# Nanobody design against a Lokiarchaeota putative PIN domain protein

The target is a putative PIN domain protein from Candidatus Lokiarchaeota archaeon.

Target sequence: MKNNSIVIDTGVFIEFLEGSELGTKFEQFLLDNSDIYHYLVSPLVETELKYFFCRKLGIDEAILMIDDFLKDFYIYPESELRNEASRLKCLYPISLAVCYSISIATLNSIPVIFKKEKELKEKLEKLTNEAEIRFIEDI

Starting nanobody, numbered sequentially: QVQLVESGGGLVQAEGSLRLSCLVSGDVSRYSLLGWYRQAPGKQREFVARIISDSYTAYADSVRGRFTISKDNSKKTLYLQMGSLQPEDTAVYYCRLGISIGYWGQGTQVTVSS

Computed backbone of the complex, before any changes:
């Protein structure tokens, strides 16, 4: 591991931004590691956060809030992820957005943090040889 | 270049109220997240409250309904209004700007007597 980088997926950010009990666990992770980790984000996470909060805040306010929030994170270039995200989508029954988040992790040999939701845990079990997959519930 | 200075701490009786202030100065062209954190002796620093942009707020479960975060952009000041204080709220309270690379104030002591 040449740096202390970690990928954060959309569900984690939603819990964090809303201050839920799971978000509080992630907050403590950030406090314990804030000066150590670089936090990387797929560009599709930006899109997902904006439309999720649009239903709560309206589109203009959601864009402003999420743009301000994401200034503290590195949004990975989509063009560097296409081939790997395509490979993952071809091999595994996961959403394209999840493929983009995992592709950052595979290309850089770094962990990725998800929230457990629906059947995602069981689907991601098949990718443990591809990347170090963590869940907010277990950190 | 960025400085955060907390004030308003002190000794207060249980069930009392206190308002903390955090004056933000320096080159802060990036405001993404301002927040309050606290650390009791022998414990880890923990999240208390945050505000993103001007209005989106979140609170730790332990303070929800008792504490209110707000800010006044004209005074460049972040506030934490603390009500229904309990001895468990005794801690040094810190103001923070940012998430991944952030700035901390020096802290202000809050002591709640039983």
């Amino acid at each position: 591991m040449k740096n202390n980088s970690i990928v954060i997926d959309t569900g984690v950010f939603i819990e964090f931004l809303e201050g839920s009990e799971l978000g509080t666990k992630f907050e403590q992770f950030l406090l314990d590691n804030s000066d150590i980790y670089h936090y990387l984000v797929s560009p599709l996470v930006e899109t997902e956060l904006k439309y999720f909060f649009c239903r709560k805040l309206g589109i203009d306010e959601a864009i402003l809030m999420i743009d301000d929030f994401l200034k503290d994170f590195y949004i990975y270039p989509e063009s560097e992820l296409r081939n790997e995200a395509s490979r993952l989508k071809c091999l595994y029954p996961i959403s394209l957005a999840v493929c983009y988040s995992i592709s950052i992790a595979t290309l850089n040999s770094i962990p990725v943090i998800f929230k457990k939701e629906k059947e995602l845990k069981e689907k991601l079990e098949k990718l443990t040889n591809e990347a170090e997959i963590r869940f907010i519930e277990d950190i | 270049q960025v400085q955060l200075v907390e004030s308003g701490g002190g000794l207060v009786q249980a069930e009392g109220s206190l308002r903390l202030s955090c004056l933000v100065s320096g080159d802060v062209s990036r405001y993404s997240l301002l927040g309050w954190y606290r650390q009791a002796p022998g414990k880890q620093r923990e999240f208390v409250a945050r505000i993103i942009s001007d209005s989106y707020t979140a609170y730790a479960d332990s303070v929800r309904g008792r504490f209110t975060i707000s800010k006044d952009n004209s005074k460049k000041t972040l506030y934490l209004q603390m009500g229904s204080l309990q001895p468990e709220d005794t801690a040094v309270y810190y103001c923070r700007l940012g998430i991944s690379i952030g700035y901390w104030g020096q802290g202000t002591q809050v002591t709640v007597s039983s």

All structures and binding effects here come from computation rather than measurement.

## CDR2 and the surrounding loops

The first candidate makes I52Y in the binder's CDR2, where Ile52 rests against target Met65 and Phe69. Predicted binding is unchanged. Tyr52 keeps Met65 and trades Phe69 for Leu17, apparently an even hydrophobic exchange. The starting design remains the baseline.

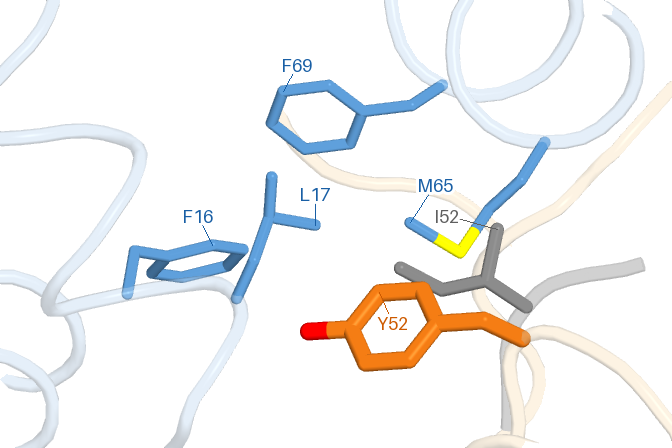
I52Y near target Phe16, Leu17, Met65 and Phe69, with the old side chain gray, the new one orange and target residues blue. Throughout, dashed lines are the polar contacts of just the one model drawn; the text counts only contacts that most of the models share.

Next come R50D, Y56N and I99Y. Arg50 forms a salt bridge with target Glu27 and hydrogen-bonds to the Phe16 backbone. Tyr56 hydrogen-bonds to the target's Leu17 backbone and lies against Phe53, Leu57 and Met65, while Ile99 contacts target Phe16, Phe69, Asp72 and Phe73. The predicted loss is large, and no reliable pose emerges. Placing an acid near Glu27 and removing an aromatic ring from a hydrophobic patch could both contribute.

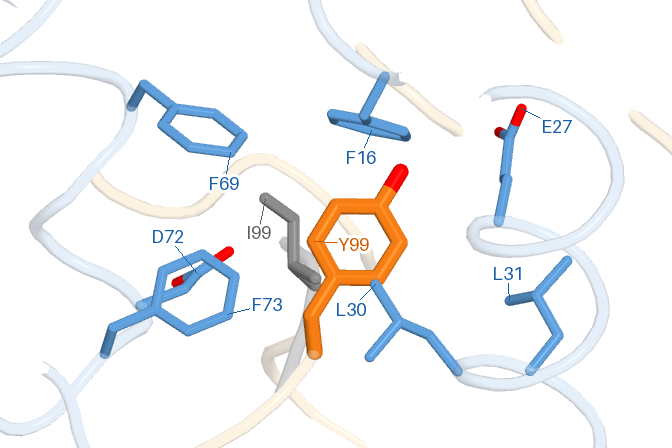
I99Y among target Phe16, Glu27, Leu30, Leu31, Phe69, Asp72 and Phe73.

Y59R replaces a tyrosine that only grazes target Gly19. It is predicted to be neutral and is not kept. Arginine is equally peripheral, which probably explains the tolerance.

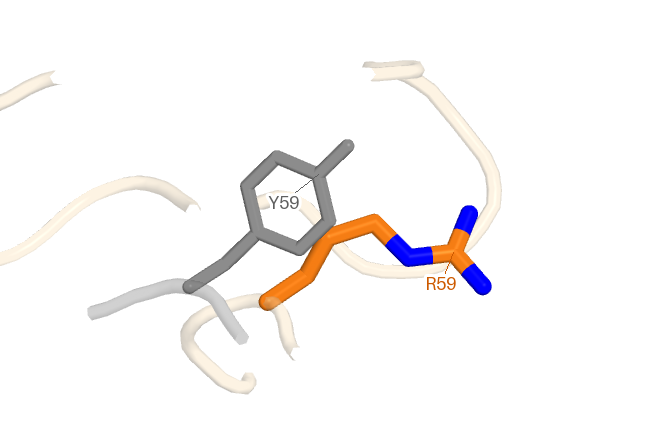
Y59R, with no target residue close enough to draw.

R50K, Y56M, Y59D and G98K alter the Glu27 salt-bridge partner, the tyrosine against Phe53, and positions that brush target Gly19 and Asp72. Predicted binding holds level, so the baseline stays. Lys50 preserves the salt bridge and backbone hydrogen bond, Met56 retains only Phe53, and Lys98 leans on Asp72. Keeping a positive charge at 50 may let the interface absorb the other changes.

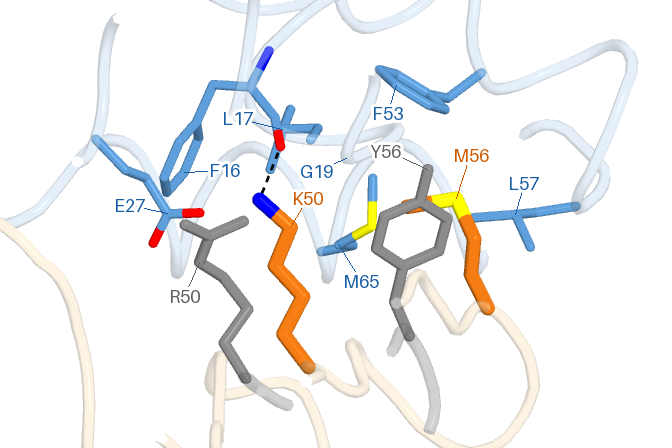
Y56M and R50K near target Phe16, Leu17, Gly19, Glu27, Phe53, Leu57 and Met65.

S32G, R50Q, S55A and Y56E replace Arg50 and Tyr56 along with Ser32, which touches target Asp68, and Ser55, which hydrogen-bonds to target Glu61. This candidate underperforms badly in silico and cannot be placed with confidence. Glutamine lacks the charge to pair with Glu27, and glutamate is probably ill suited to the hydrophobic surface under Tyr56.

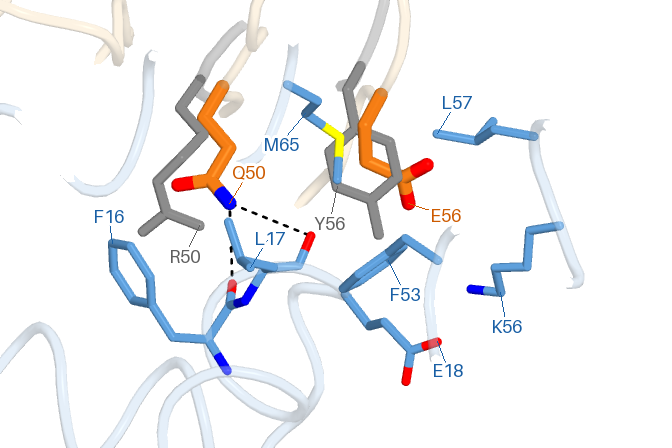
Y56E and R50Q near target Phe16, Leu17, Glu18, Phe53, Lys56, Leu57 and Met65.

R50Q, Y56W, Y59F and G98I revisit the residues facing target Glu27, Phe53, Gly19 and Asp72. Predicted binding is sharply reduced. The binder shifts, with Gln50 bonding to the target's Leu17 backbone, Trp56 meeting Phe53 and Lys56, and Ile98 reaching Phe16. These contacts seem unable to replace the salt bridge and the original packing.

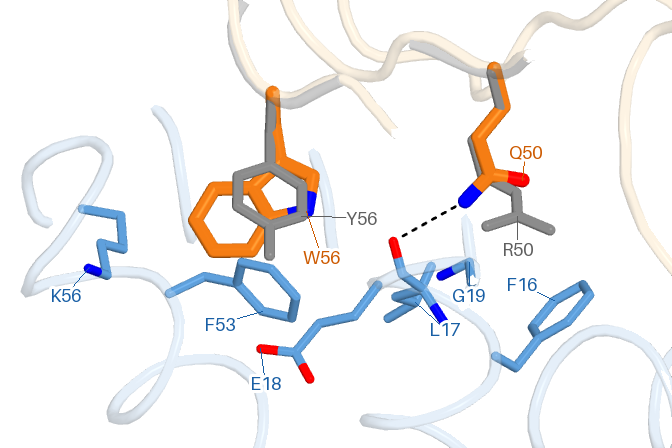
Y56W and R50Q near target Phe16, Leu17, Glu18, Gly19, Phe53 and Lys56, with the old binder laid onto the new pose.

R50Y, Y56F and I99S change the residues gripping target Glu27, Leu17 and Phe16. Together they are predicted to weaken binding greatly, leaving no dependable pose. The charge at 50, the hydroxyl at 56 and the hydrophobic bulk at 99 all disappear, so their effects cannot be separated.

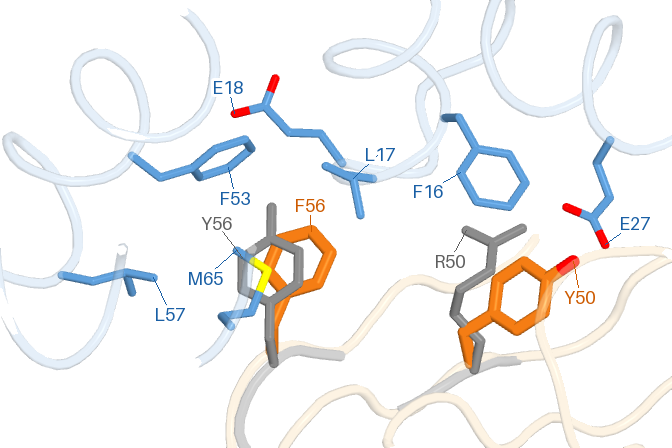
Y56F and R50Y near target Phe16, Leu17, Glu18, Glu27, Phe53, Leu57 and Met65, with the variant laid onto the earlier pose.

## CDR1, CDR3 and the surface around target Asp72

R30Y, S32V, R50L and Y59N involve Arg30, which skims target Lys71 and Asp72, plus the residues facing Asp68, Glu27 and Gly19. The set is predicted to be deleterious. Val32 still touches Asp68, and Leu50 keeps Phe16 but loses the salt bridge and hydrogen bond. Since Tyr56 and Ile99 are intact, suspicion falls on position 50: every candidate lacking a positive charge there has underperformed in silico.

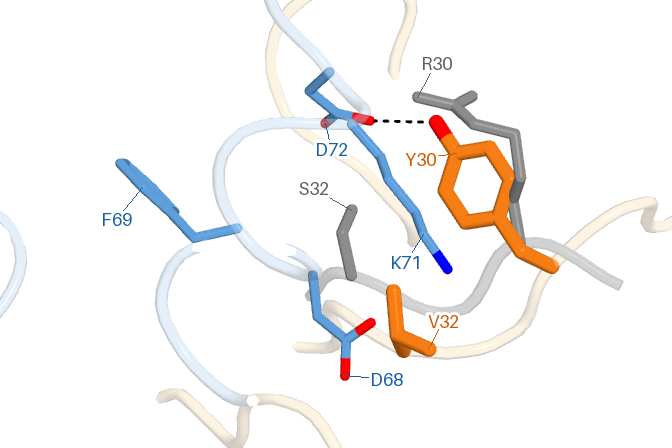
S32V and R30Y near target Asp68, Phe69, Lys71 and Asp72.

R30N, I52V and G98R replace the isoleucine on target Met65 and Phe69, and the arginine and glycine at the fringe of Asp72. Predicted binding is improved, making this the new baseline. Asn30 rests on Lys71, Val52 keeps Met65, and Arg98 forms a salt bridge with Asp72. Removing a positive charge near Lys71 or adding one near Asp72 might help, but neither is tested alone here.

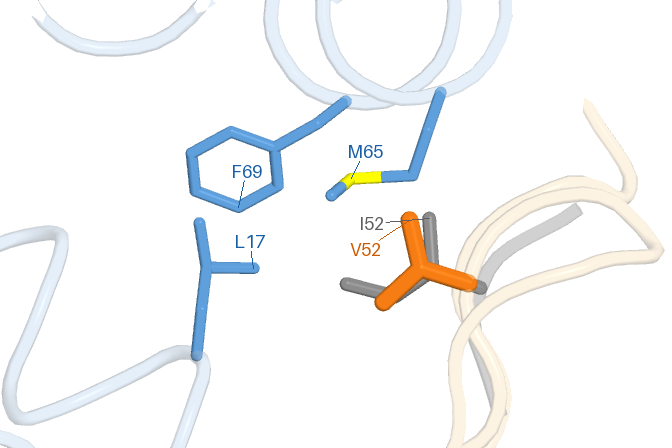
I52V near target Leu17, Met65 and Phe69.

R98N replaces the arginine paired with target Asp72. It is predicted to be neutral, and Arg98 stays. Asn98 still touches Asp72 without a salt bridge, suggesting that the ion pair is not the main source of the preceding gain.

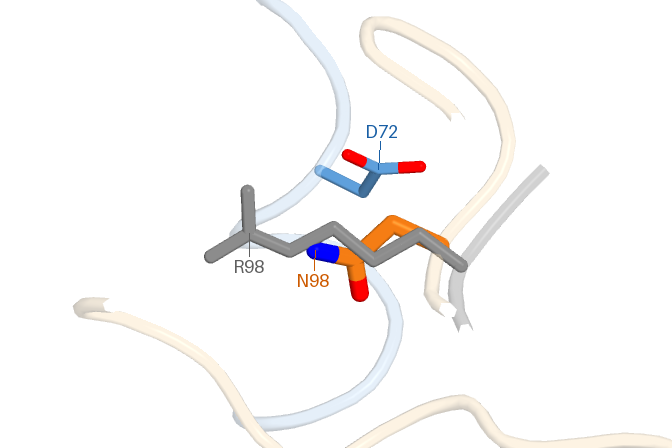
R98N beside target Asp72.

## The helix carrying target Glu61 and Met65

S55I replaces the serine that hydrogen-bonds to target Glu61. The candidate outperforms the baseline in silico and takes its place. Ile55 spreads across target Leu57, Glu61, Leu64 and Met65. Covering this largely hydrophobic surface is probably worth more than an exposed hydrogen bond, for which water competes.

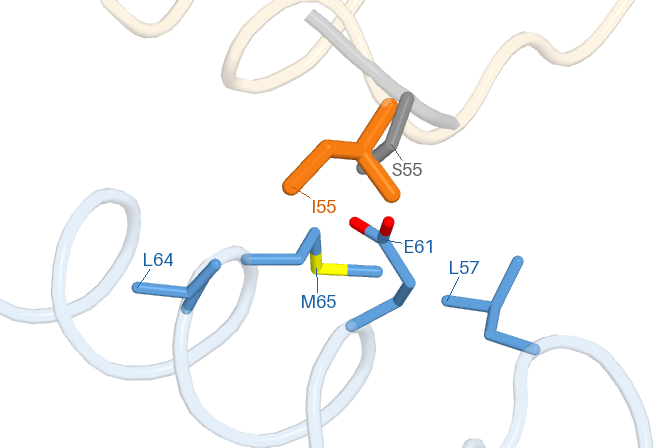
S55I against target Leu57, Glu61, Leu64 and Met65.

I55V shortens the side chain covering that patch. Predicted binding is unchanged, and Ile55 is retained. Valine keeps only Glu61 and Met65, so a smaller branched hydrophobe appears sufficient.

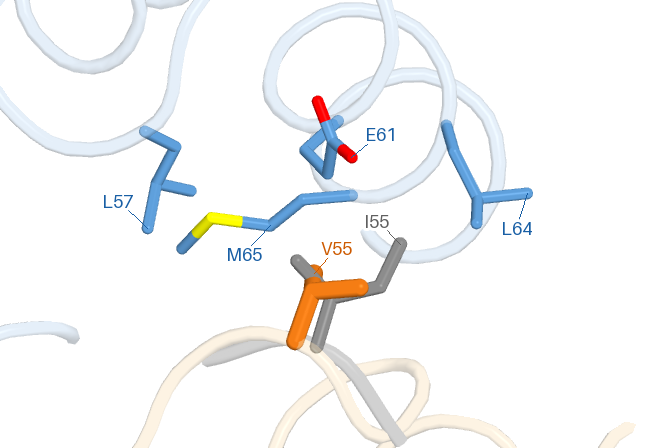
I55V against target Leu57, Glu61, Leu64 and Met65.

## CDR3 near target Tyr39, with CDR1 and CDR2

N30S, V52I, I55S and S100T come together. In the baseline, Asn30 hydrogen-bonds to target Asp72, Val52 touches Met65, Ile55 covers the Leu57–Met65 patch, and Ser100 touches Tyr39. The result is a predicted loss. The pose moves, Ser30 bonds to Asp68, and Thr100 adds Phe73 packing and hydrogen bonds to Asp72. Ser55 returns to Glu61 alone, and undoing the earlier gain there is a likely cause.

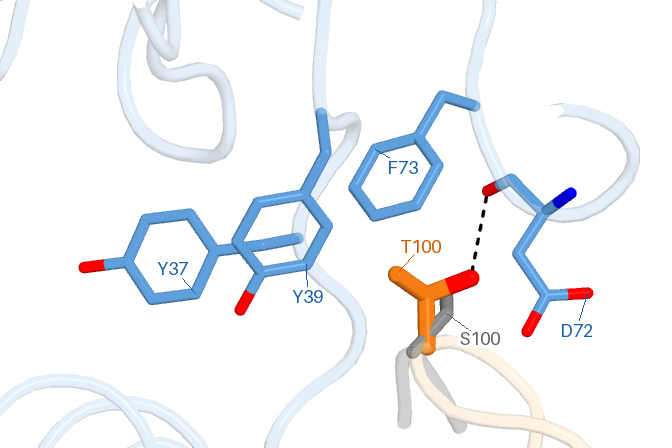
S100T near target Tyr37, Tyr39, Asp72 and Phe73.

V28I, I55V and S100I change a residue without steady target contact, the isoleucine over Met65 and the serine on Tyr39. Predicted binding is reduced. Ile100 reaches target Leu30, Tyr39, Asp72 and Phe73, but Val55 touches only Glu61. Binder Asn30 loses its hydrogen bond to Asp72, and binder Arg96 loses a salt bridge to Glu27. These losses may matter, although Ile28 remains off the interface and the cause is unclear.

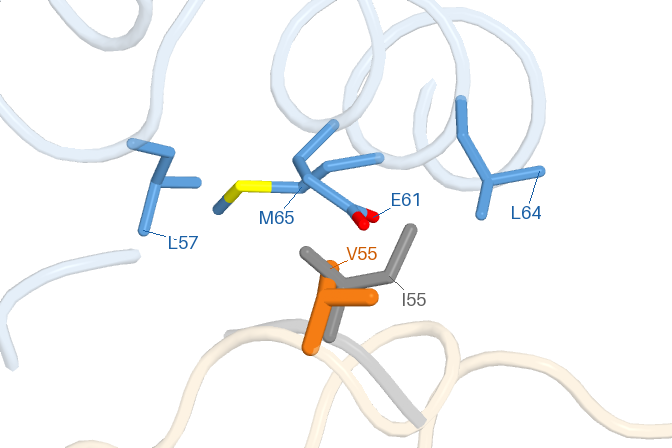
I55V beside target Leu57, Glu61, Leu64 and Met65.

I101N changes a CDR3 residue with no lasting target contact. It has no predicted effect and is not adopted. Asn101 merely brushes target Tyr37, consistent with a position outside the binding core.

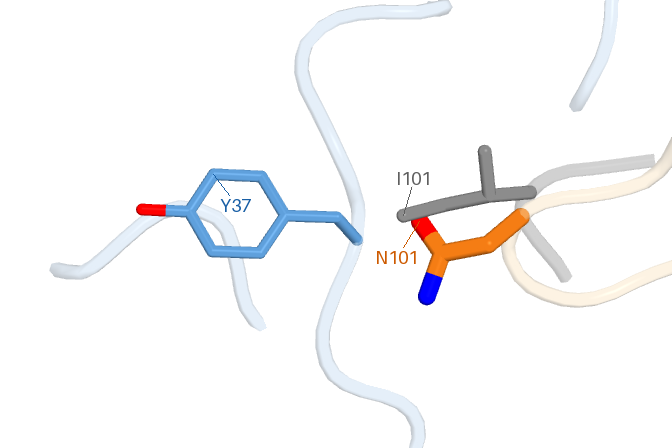
I101N near target Tyr37.

S29K, I55V, S100I and I101N combine changes at the Met65 and Tyr39 contacts with changes at 29 and 101, which lack steady partners. The combination is predicted to strengthen binding and becomes the baseline. Val55 holds target Glu61 and Met65, and Ile100 lies against Leu30, Tyr39, Asp72 and Phe73, while Lys29 and Asn101 stay clear. The added packing may help, but I55V and S100I also occurred in the V28I candidate, and the contacts do not fully explain the opposite outcomes.

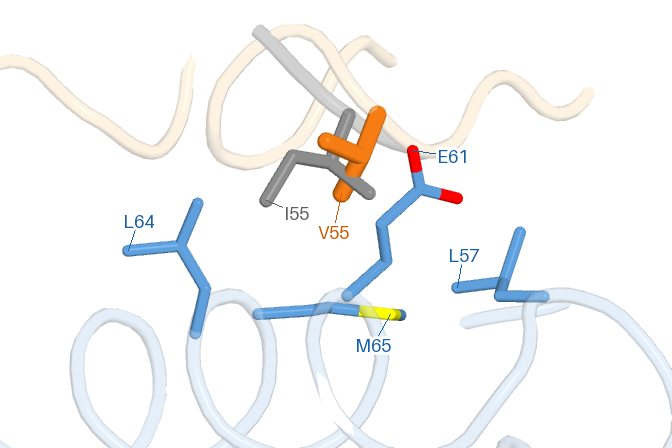
I55V near target Leu57, Glu61, Leu64 and Met65.

## What the predictions favor

The best design carries S29K, R30N, I52V, S55V, G98R, S100I and I101N. It far outperforms the start in silico, with a confidently modelled interface.

Final sequence: QVQLVESGGGLVQAEGSLRLSCLVSGDVKNYSLLGWYRQAPGKQREFVARIVSDVYTAYADSVRGRFTISKDNSKKTLYLQMGSLQPEDTAVYYCRLRIINGYWGQGTQVTVSS

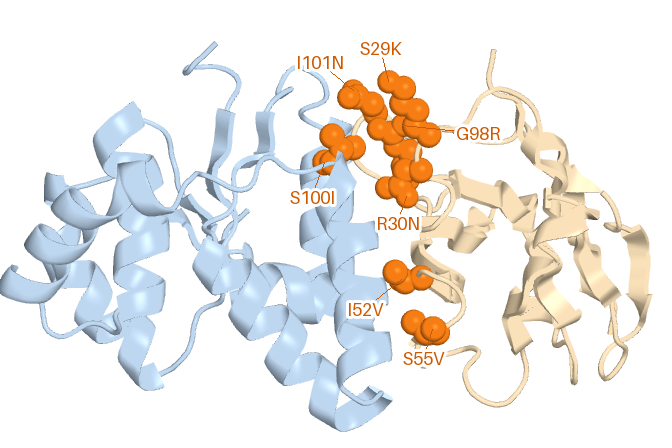
The final complex, with the target pale blue, the binder pale orange and side chains that differ from the start as orange spheres.

The predictions favor a positive charge at binder position 50, paired with target Glu27 and bonded to the Phe16 backbone. Arginine is retained throughout, and lysine is tolerated. Acidic or uncharged replacements are best avoided, though all were tested alongside other substitutions.

Hydrophobic packing carries much of the rest. The clearest isolated predicted gain is at binder 55, where isoleucine or valine over target Met65 is preferred to serine. The best design keeps Tyr56 against target Leu17, Phe53, Leu57 and Met65, and Ile99 against Phe16 and Leu30. Polar replacements at 56 and 99 appear only in candidates with large predicted losses. Isoleucine at 100 fits the target's Tyr39 and Phe73 surface, but its benefit is uncertain.

Binder positions 52, 59, 98 and 101 are more permissive, and even the salt bridge to target Asp72 appears optional. The predictions favor preserving the charge pair at Glu27 and covering the nearby hydrophobic surface with compact, branched side chains.